Interviewer: The target is a gamma-glutamylcyclotransferase AIG2-like domain-containing protein from Cytophagales, possibly just one domain of it: MEYLFVYGTLLSTFPENPFRLFLEKNTQFVGEAFTYGKLFLVDYYPGLIPNNHHENHKVFGEIVNFNGSLDILAYLDEYEDFNSNDISNSLYIRELKECFLLENNKSFNCHTYIYNKNVDNLKFLTNGRFILR

The starting binder is an antibody Fv: VH: QVQLQESGPGLVKPSETLSLTCTVSGGLISGQTWSWIRQPPGKGLEWIGYILSSGIAAYNPSLRSRVTISVDTSKNQFSLKLSSVTAADTAVYYCARAPWLYHGAVSGFDIWGQGTMVTVSS VL: DIQMTQSPSSLSASVGDRVTITCQASQDIYKHLNWYQQKPGKAPKLLIYDADSLQTGVPSRFSGSGSGTDFTFTISSLQPEDIATYYCQQSLRAPLTFGLGTKVDIK

A model of the two together, with the target as the first chain:
């Protein structure tokens, strides 16, 4: 059983996104969650950056689970522009990251897409939430 | 280079199902976004839907209850079925390619088929 | 749904004239807007993608500009072969939507 944390365009608040519909068919909702990190507005989609060692920012999203199907992660990697054979040029990097359910603070190691480009000129979303536009 | 060719019946009776196939040659269907777009005579363009080789699809809400787009990677083809047709479905039907999709955004349609006229008539 | 309002619906101009067509999106589409040319009996042809990028093989007299909600397509010097209908199209999210088109004629 593997876990995925989503915080951007794959959130359940985007029901018309066909990749969200793909997740609903192939995964089970675990709950609303957060992970530690900073959220920036990249373009029409957000990016998660790790906290510095003095920071306690949170990024809010959702955890889903699935059986370890290679097809699910391969399609998500394409959606996020993650190429494991060309990490330095990837827009996002997929890593396992500890995420916590809002309901009970239970933690899971979730596949999470980390933004892999400079954020110095991007808007910081201080509430850690990506909202439907 | 990559070429698209629509095929299927040019005449369909009202209430029946319109069925078209797009054959992709000169390239593989995987890794790209494949759309159906239609144009009633003398009118503008209407996007019907797209499909990825994964089977992930999106449809125009105006047609969603009647439309299915499918992909067959072994035949390098994708297809359109539109059920319960009426005269309003008379149009030229195009298949088209968009070379990428990121976070729901789609690239421009850089390759189109020549189009096939489908008439819905008794 | 993101609606595209294209204007004018038609125009006539002389060879050599500068032609401008506008397209307005009902919400912010960033630069995810494409322009197509369609001649009678033919499939549409992509001219401009991502608001201002010229498709390979398209003459440099064609250009596009804009971001957000307001976009402009320009033919710097109209040629006889440019008689066609032009469509804008947003590609930010499904349903992908087109403007109603602008018919360009030579007077």
């Amino acid at each position: 059983m593997e876990y995925l944390f989503v915080y951007g365009t794959l959130l359940s608040t985007f029901p018309e996104n066909p990749f969200r519909l793909f997740l609903e068919k192939n995964t089970q909702f675990v709950g609303e969650a957060f992970t530690y990190g900073k959220l920036f507005l990249v373009d029409y989609y957000p990016g998660l950056i790790p906290n510095n060692h003095h920071e306690n920012h949170k990024v809010f999203g959702e955890i889903v689970n699935f059986n370890g199907s290679l097809d699910i992660l391969a399609y998500l990697d394409e959606y996020e522009d993650f190429n494991s054979n060309d990490i330095s040029n990837s827009l996002y990097i997929r890593e396992l990251k500890e995420c916590f359910l809002l309901e009970n603070n239970k933690s899971f190691n979730c596949h999470t897409y980390i933004y892999n480009k400079n954020v110095d000129n991007l808007k910081f979303l201080t509430n850690g939430r990506f909202i439907l536009r | 280079q990559v070429q698209l060719q629509e095929s299927g019946p040019g005449l369909v009776k009202p209430s029946e199902t319109l069925s078209l196939t797009c054959t992709v040659s000169g390239g593989l269907i995987s890794g790209q976004t494949w759309s159906w777009i239609r144009q009633p005579p003398g009118k503008g363009l209407e996007w019907i839907g797209y499909i990825l080789s994964s089977g992930i699809a999106a449809y125009n809400p105006s047609l969603r209850s009647r439309v299915t787009i499918s992909v067959d990677t072994s035949k390098n083809q994708f297809s359109l079925k539109l059920s319960s047709v009426t005269a309003a479905d008379t149009a030229v039907y195009y298949c088209a390619r968009a070379p990428w999709l990121y976070h729901g955004a789609v690239s421009g349609f850089d390759i189109w088929g020549q189009g096939t006229m489908v008439t819905v008539s008794s | 749904d993101i609606q595209m309002t294209q204007s004018p619906s038609s125009l006539s101009a002389s060879v050599g004239d500068r032609v401008t067509i506008t397209c307005q999106a009902s919400q912010d589409i960033y630069k995810h807007l494409n322009w197509y040319q369609q001649k009678p009996g033919k499939a549409p042809k992509l001219l401009i993608y991502d608001a201002d990028s010229l498709q390979t093989g398209v003459p440099s007299r064609f250009s596009g500009s804009g971001s957000g909600t307001d976009f402009t397509f320009t033919i710097s010097s109209l040629q006889p072969e440019d008689i066609a209908t032009y469509y804008c199209q947003q590609s930010l999210r499904a349903p992908l939507t087109f403007g109603l088109g602008t018919k360009v004629d030579i007077k």

Where do they meet?

Designer: The heavy chain (HC) sets CDR-H2 against the target's helical Pro18, Phe19, Phe22 and Tyr75, while CDR-H3 reaches in among Tyr44, Tyr45, Tyr79 and Tyr92. The light chain (LC) meets Asp43, Tyr44 and Arg133. Numbering is sequential along each chain. Every structure and binding verdict here is computed, not measured.

Interviewer: Each round mutates the template, the best design so far. What about LC p.Asp28Gly with LC p.Leu92Tyr?

Designer: The pair comes out behind in the prediction. LC Asp28 has no lasting target contact, and LC Leu92 rests on the target's Tyr44. The variant cannot be placed reliably, so crowding by the tyrosine or a loosened CDR-L1 are only guesses.

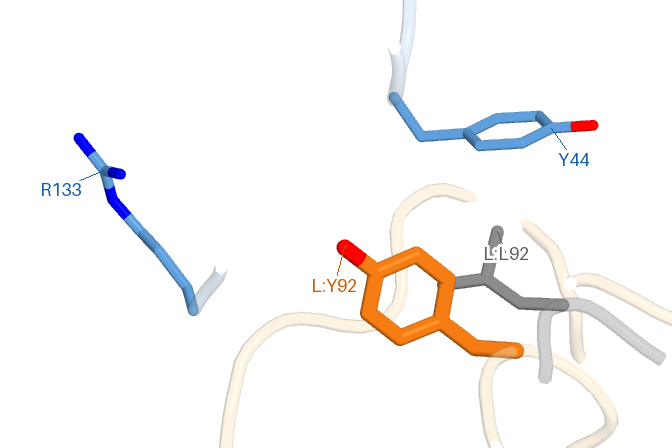
LC p.Leu92Tyr near the target's Tyr44 and Arg133, with the old side chain gray, the new one orange and target residues blue. These views use one predicted model apiece and draw its polar contacts as dashes; the discussion ignores those that don't recur across predictions.

Interviewer: HC p.Gly104Glu with LC p.Leu92Ile?

Designer: This is predicted to bind better and becomes the template. HC Gly104 only grazes the target's Tyr79, whereas glutamate lies against Asn17 and forms a salt bridge with Arg133. LC Ile92 keeps the hydrophobic contact with Tyr44. The charge pairing is a plausible cause, though neither mutation is tested alone.

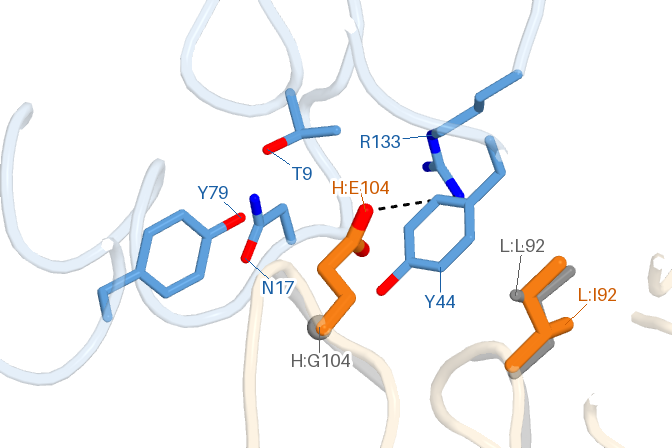
HC p.Gly104Glu and LC p.Leu92Ile with the target's Thr9, Asn17, Tyr44, Tyr79 and Arg133.

Interviewer: HC p.Tyr102His and HC p.Ala105Gly?

Designer: The calculation favors them, and both carry forward. The smaller ring at HC 102 shifts from the target's Asp81 to Tyr45, and HC 105 gives up its packing on Tyr44. Both retain backbone hydrogen bonds to Tyr44. Less bulk may help the loop settle, but the contacts show no obvious gain.

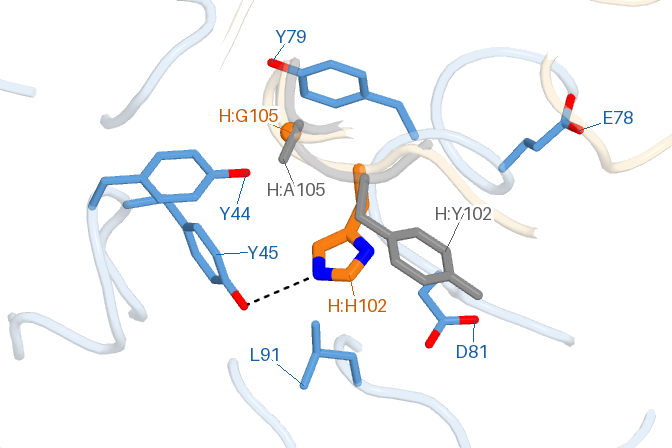
HC p.Tyr102His and HC p.Ala105Gly among the target's Tyr44, Tyr45, Glu78, Tyr79, Asp81 and Leu91.

Interviewer: What happens with LC p.Arg93Asn?

Designer: It underperforms in silico, so arginine stays. LC Arg93 lies against the target's Arg133 despite their like charges, while the shorter asparagine hardly reaches it. Arginines can stack, so that contact may be worth more than the repulsion costs.

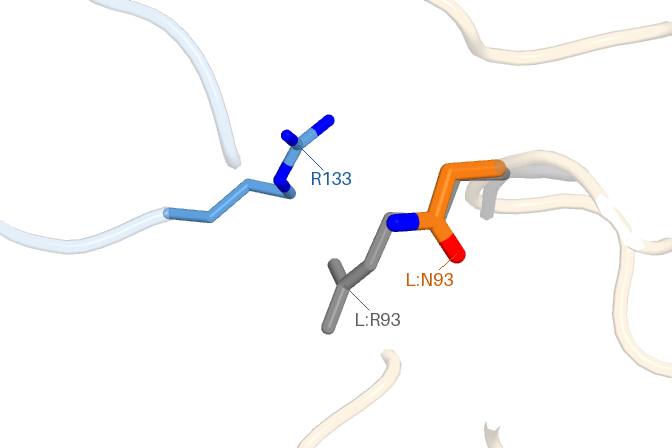
LC p.Arg93Asn beside the target's Arg133.

Interviewer: And HC p.Ile29Lys with HC p.Ser54Asn?

Designer: By the model, this variant is more likely to bind, making it the template. Neither residue at HC 29 holds a target contact. HC Ser54 simply sits against the target's Tyr75, whereas asparagine adds a backbone hydrogen bond to it and a hydrogen bond to Glu78. The visible gain is at 54, though the lysine could act indirectly.

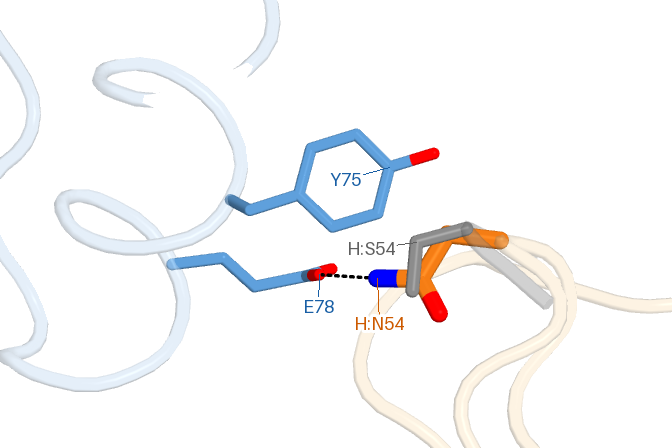
HC p.Ser54Asn with the target's Tyr75 and Glu78.

Interviewer: How does HC p.Asn54Thr compare?

Designer: It comes out about level in the prediction, and asparagine is retained. Threonine still touches the target's Tyr75 but loses both hydrogen bonds, so those bonds appear dispensable.

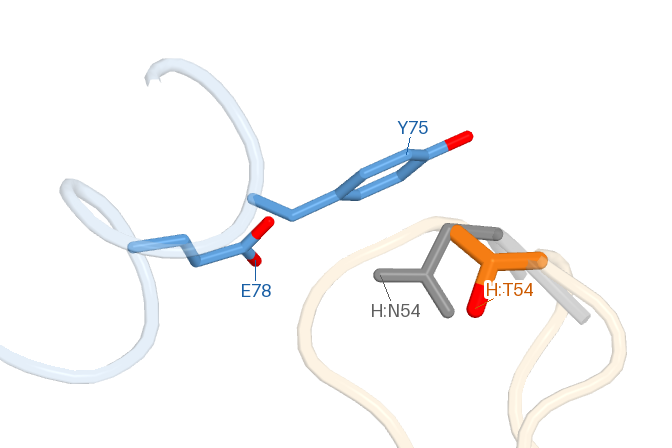
HC p.Asn54Thr with the target's Tyr75 and Glu78.

Interviewer: And HC p.Asn54Ser?

Designer: Serine is predicted to bind worse, and the template stands. It loses the same bonds as threonine, but HC Ile56 also leaves the target's Tyr75, and HC His102 trades Tyr45 and Leu91 for Asp81. Taken together, these rounds suggest that position 54 benefits from a little more bulk than serine offers.

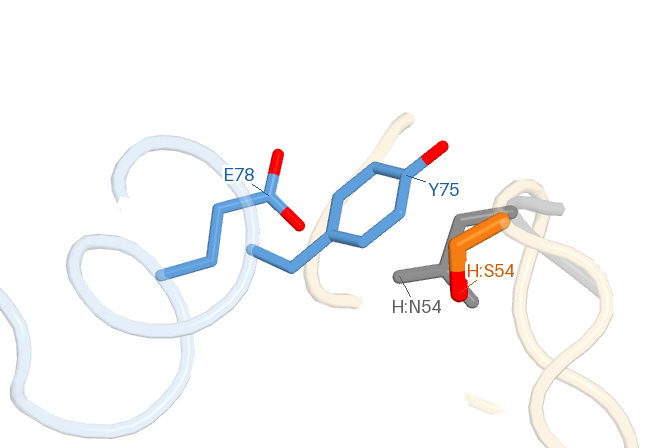
HC p.Asn54Ser with the target's Tyr75 and Glu78.

Interviewer: What about HC p.Ser30Met with HC p.Ile56Ser?

Designer: They fall far behind in the prediction and are dropped. HC Ser30 just brushes the target's Glu78, while HC Ile56 covers Pro18, Phe19, Phe22 and Tyr75. No dependable pose emerges for the variant. A small polar serine probably cannot cover that hydrophobic patch, although the methionine may share responsibility.

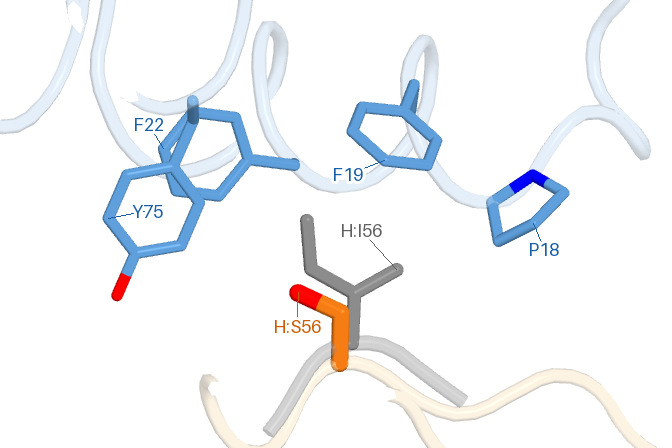
HC p.Ile56Ser, overlaid on the template's pose, with the target's Pro18, Phe19, Phe22 and Tyr75.

Interviewer: LC p.Gln27Asp?

Designer: The calculation finds little difference, so the template is unchanged. LC Gln27 skims the target's Arg133, and aspartate makes no stable contact. An opposite charge seems to achieve little without the reach to pair.

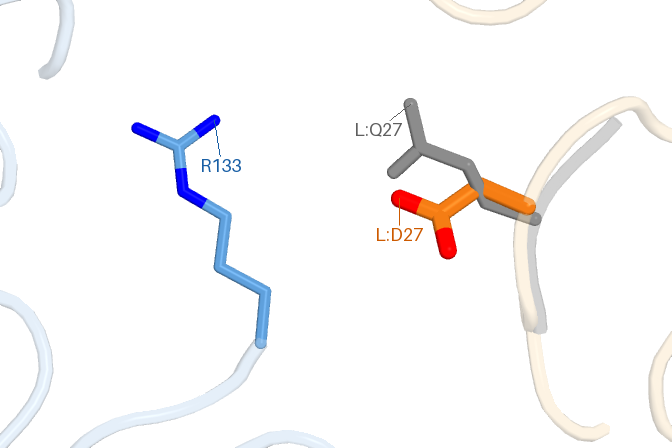
LC p.Gln27Asp and the target's Arg133.

Interviewer: How do HC p.Tyr50His and LC p.Tyr30Phe fare?

Designer: They underperform badly in silico, and neither is kept. HC 50 loses a faint contact with the target's Pro18. LC Phe30 still lies on Asp43 and Tyr44 and adds Leu41, while HC His103 swaps a hydrogen bond to Thr9 for a backbone one with Tyr79. These modest shifts do not explain so large a drop.

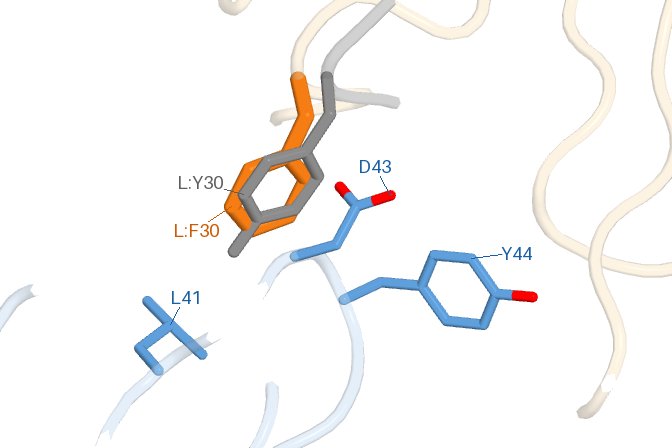
LC p.Tyr30Phe with the target's Leu41, Asp43 and Tyr44.

Interviewer: HC p.Ser30Ala with HC p.Ala58Tyr?

Designer: The calculation strongly disfavors the pair, leaving the template in place. HC 30 remains at the fringe of the target's Glu78. HC Tyr58 keeps alanine's contact with Pro18, and also touches Glu16 and hydrogen-bonds to its backbone. However, HC His102 loses Tyr45 and Leu91. The large ring may shift the binder, but the loss of HC Ser30 could matter too.

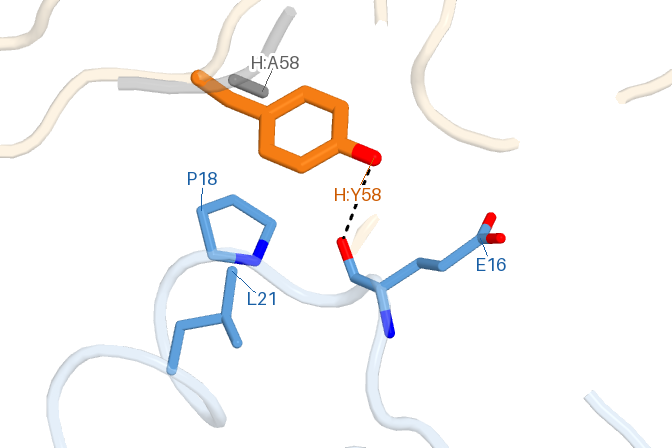
HC p.Ala58Tyr near the target's Glu16, Pro18 and Leu21.

Interviewer: What of HC p.His103Phe with HC p.Glu104Gly?

Designer: That variant is much less likely to bind, by the model, and is set aside. Phenylalanine occupies the same tyrosine-lined pocket but cannot make histidine's hydrogen bonds to the target's Thr9 and Glu80. Glycine gains a backbone hydrogen bond to Tyr79 while giving up Asn17 and the Arg133 salt bridge. Either polar loss could be costly.

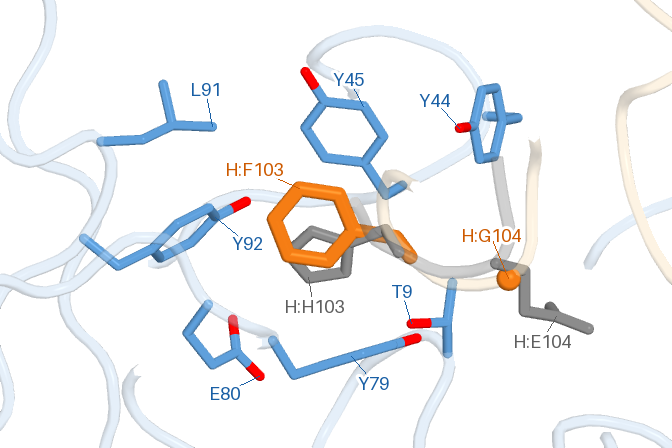
HC p.His103Phe and HC p.Glu104Gly with the target's Thr9, Tyr44, Tyr45, Tyr79, Glu80, Leu91 and Tyr92.

Interviewer: HC p.Leu101Asp with LC p.Ile92Thr?

Designer: Predicted binding is far worse, so both are discarded. In the template, HC Leu101 lies on the target's Phe19 and Tyr79, and LC Ile92 on Tyr44. The variant has no trustworthy pose. Both mutations put polar groups where hydrophobic ones meet aromatic rings, which is presumably unfavorable.

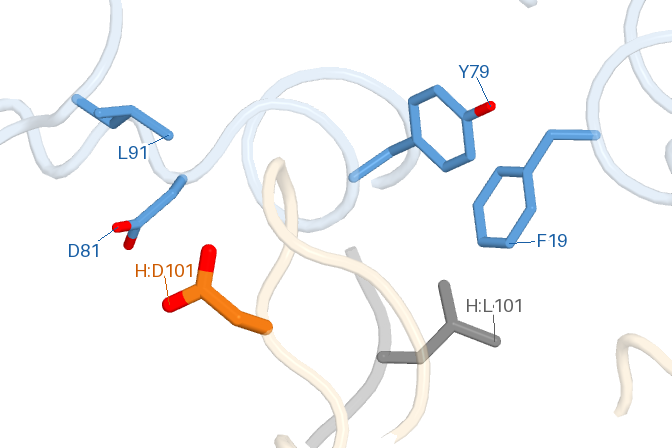
HC p.Leu101Asp, overlaid on the template's pose, with the target's Phe19, Tyr79, Asp81 and Leu91.

Interviewer: And HC p.Gly31Lys?

Designer: Lysine comes out ahead in the prediction and joins the template. Glycine's backbone hydrogen bond to the target's Glu78 gives way to a salt bridge with Asp81. CDR-H3 adjusts too, with HC His103 losing its bond to Thr9 and gaining a backbone bond with Tyr79. A long, positive side chain likely suits this acidic stretch.

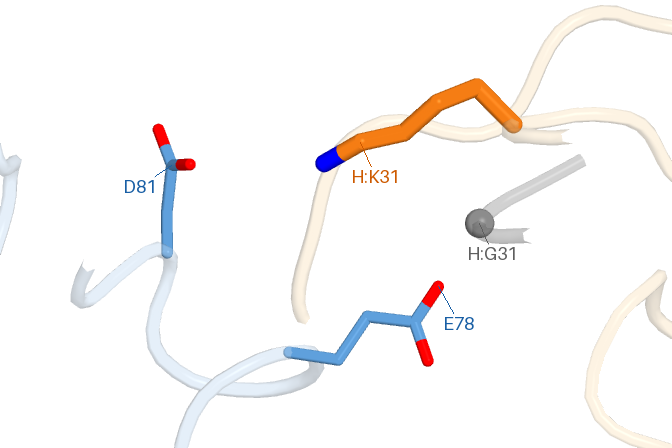
HC p.Gly31Lys with the target's Glu78 and Asp81.

Interviewer: Which design is best overall?

Designer: That one, which far outperforms the start in silico and has a confidently modelled interface. It carries HC Lys29, Lys31, Asn54, His102, Glu104 and Gly105, plus LC Ile92.

Its sequence is: VH: QVQLQESGPGLVKPSETLSLTCTVSGGLKSKQTWSWIRQPPGKGLEWIGYILSNGIAAYNPSLRSRVTISVDTSKNQFSLKLSSVTAADTAVYYCARAPWLHHEGVSGFDIWGQGTMVTVSS VL: DIQMTQSPSSLSASVGDRVTITCQASQDIYKHLNWYQQKPGKAPKLLIYDADSLQTGVPSRFSGSGSGTDFTFTISSLQPEDIATYYCQQSIRAPLTFGLGTKVDIK

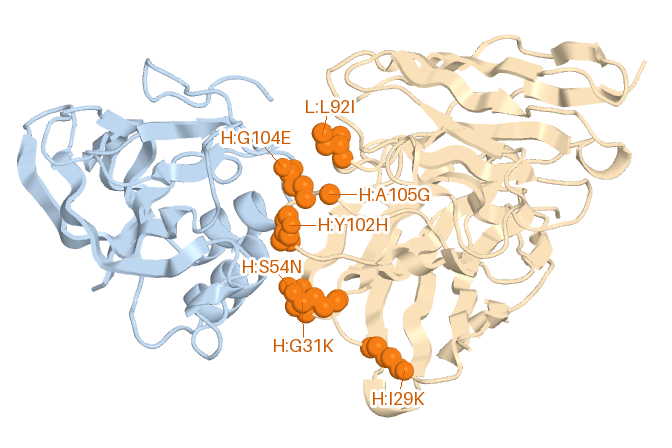
The whole final complex, with the target pale blue, the binder pale orange and side chains that differ from the start as orange spheres.

Interviewer: So what does this target want from a binder?

Designer: The predictions favor hydrophobic cover for its exposed rings: HC Leu52, Ile56 and Trp100 around the target's Phe19, and LC Tyr30 and Ile92 on Tyr44. In the tyrosine pocket, they favor HC His103, a ring that can also hydrogen-bond to Glu80. Complementary charges surround this, with HC Lys31 meeting the target's Asp81, HC Glu104 meeting Arg133, and framework HC Arg64 meeting Glu16. Asparagine or threonine suits HC 54, and arginine suits LC 93.

They disfavor serine at HC 54 and asparagine at LC 93. On weaker evidence from paired mutations, they also argue against polar replacements at HC 56, HC 101 and LC 92, tyrosine at HC 58 or LC 92, and stripping the polar groups from HC 103 and 104.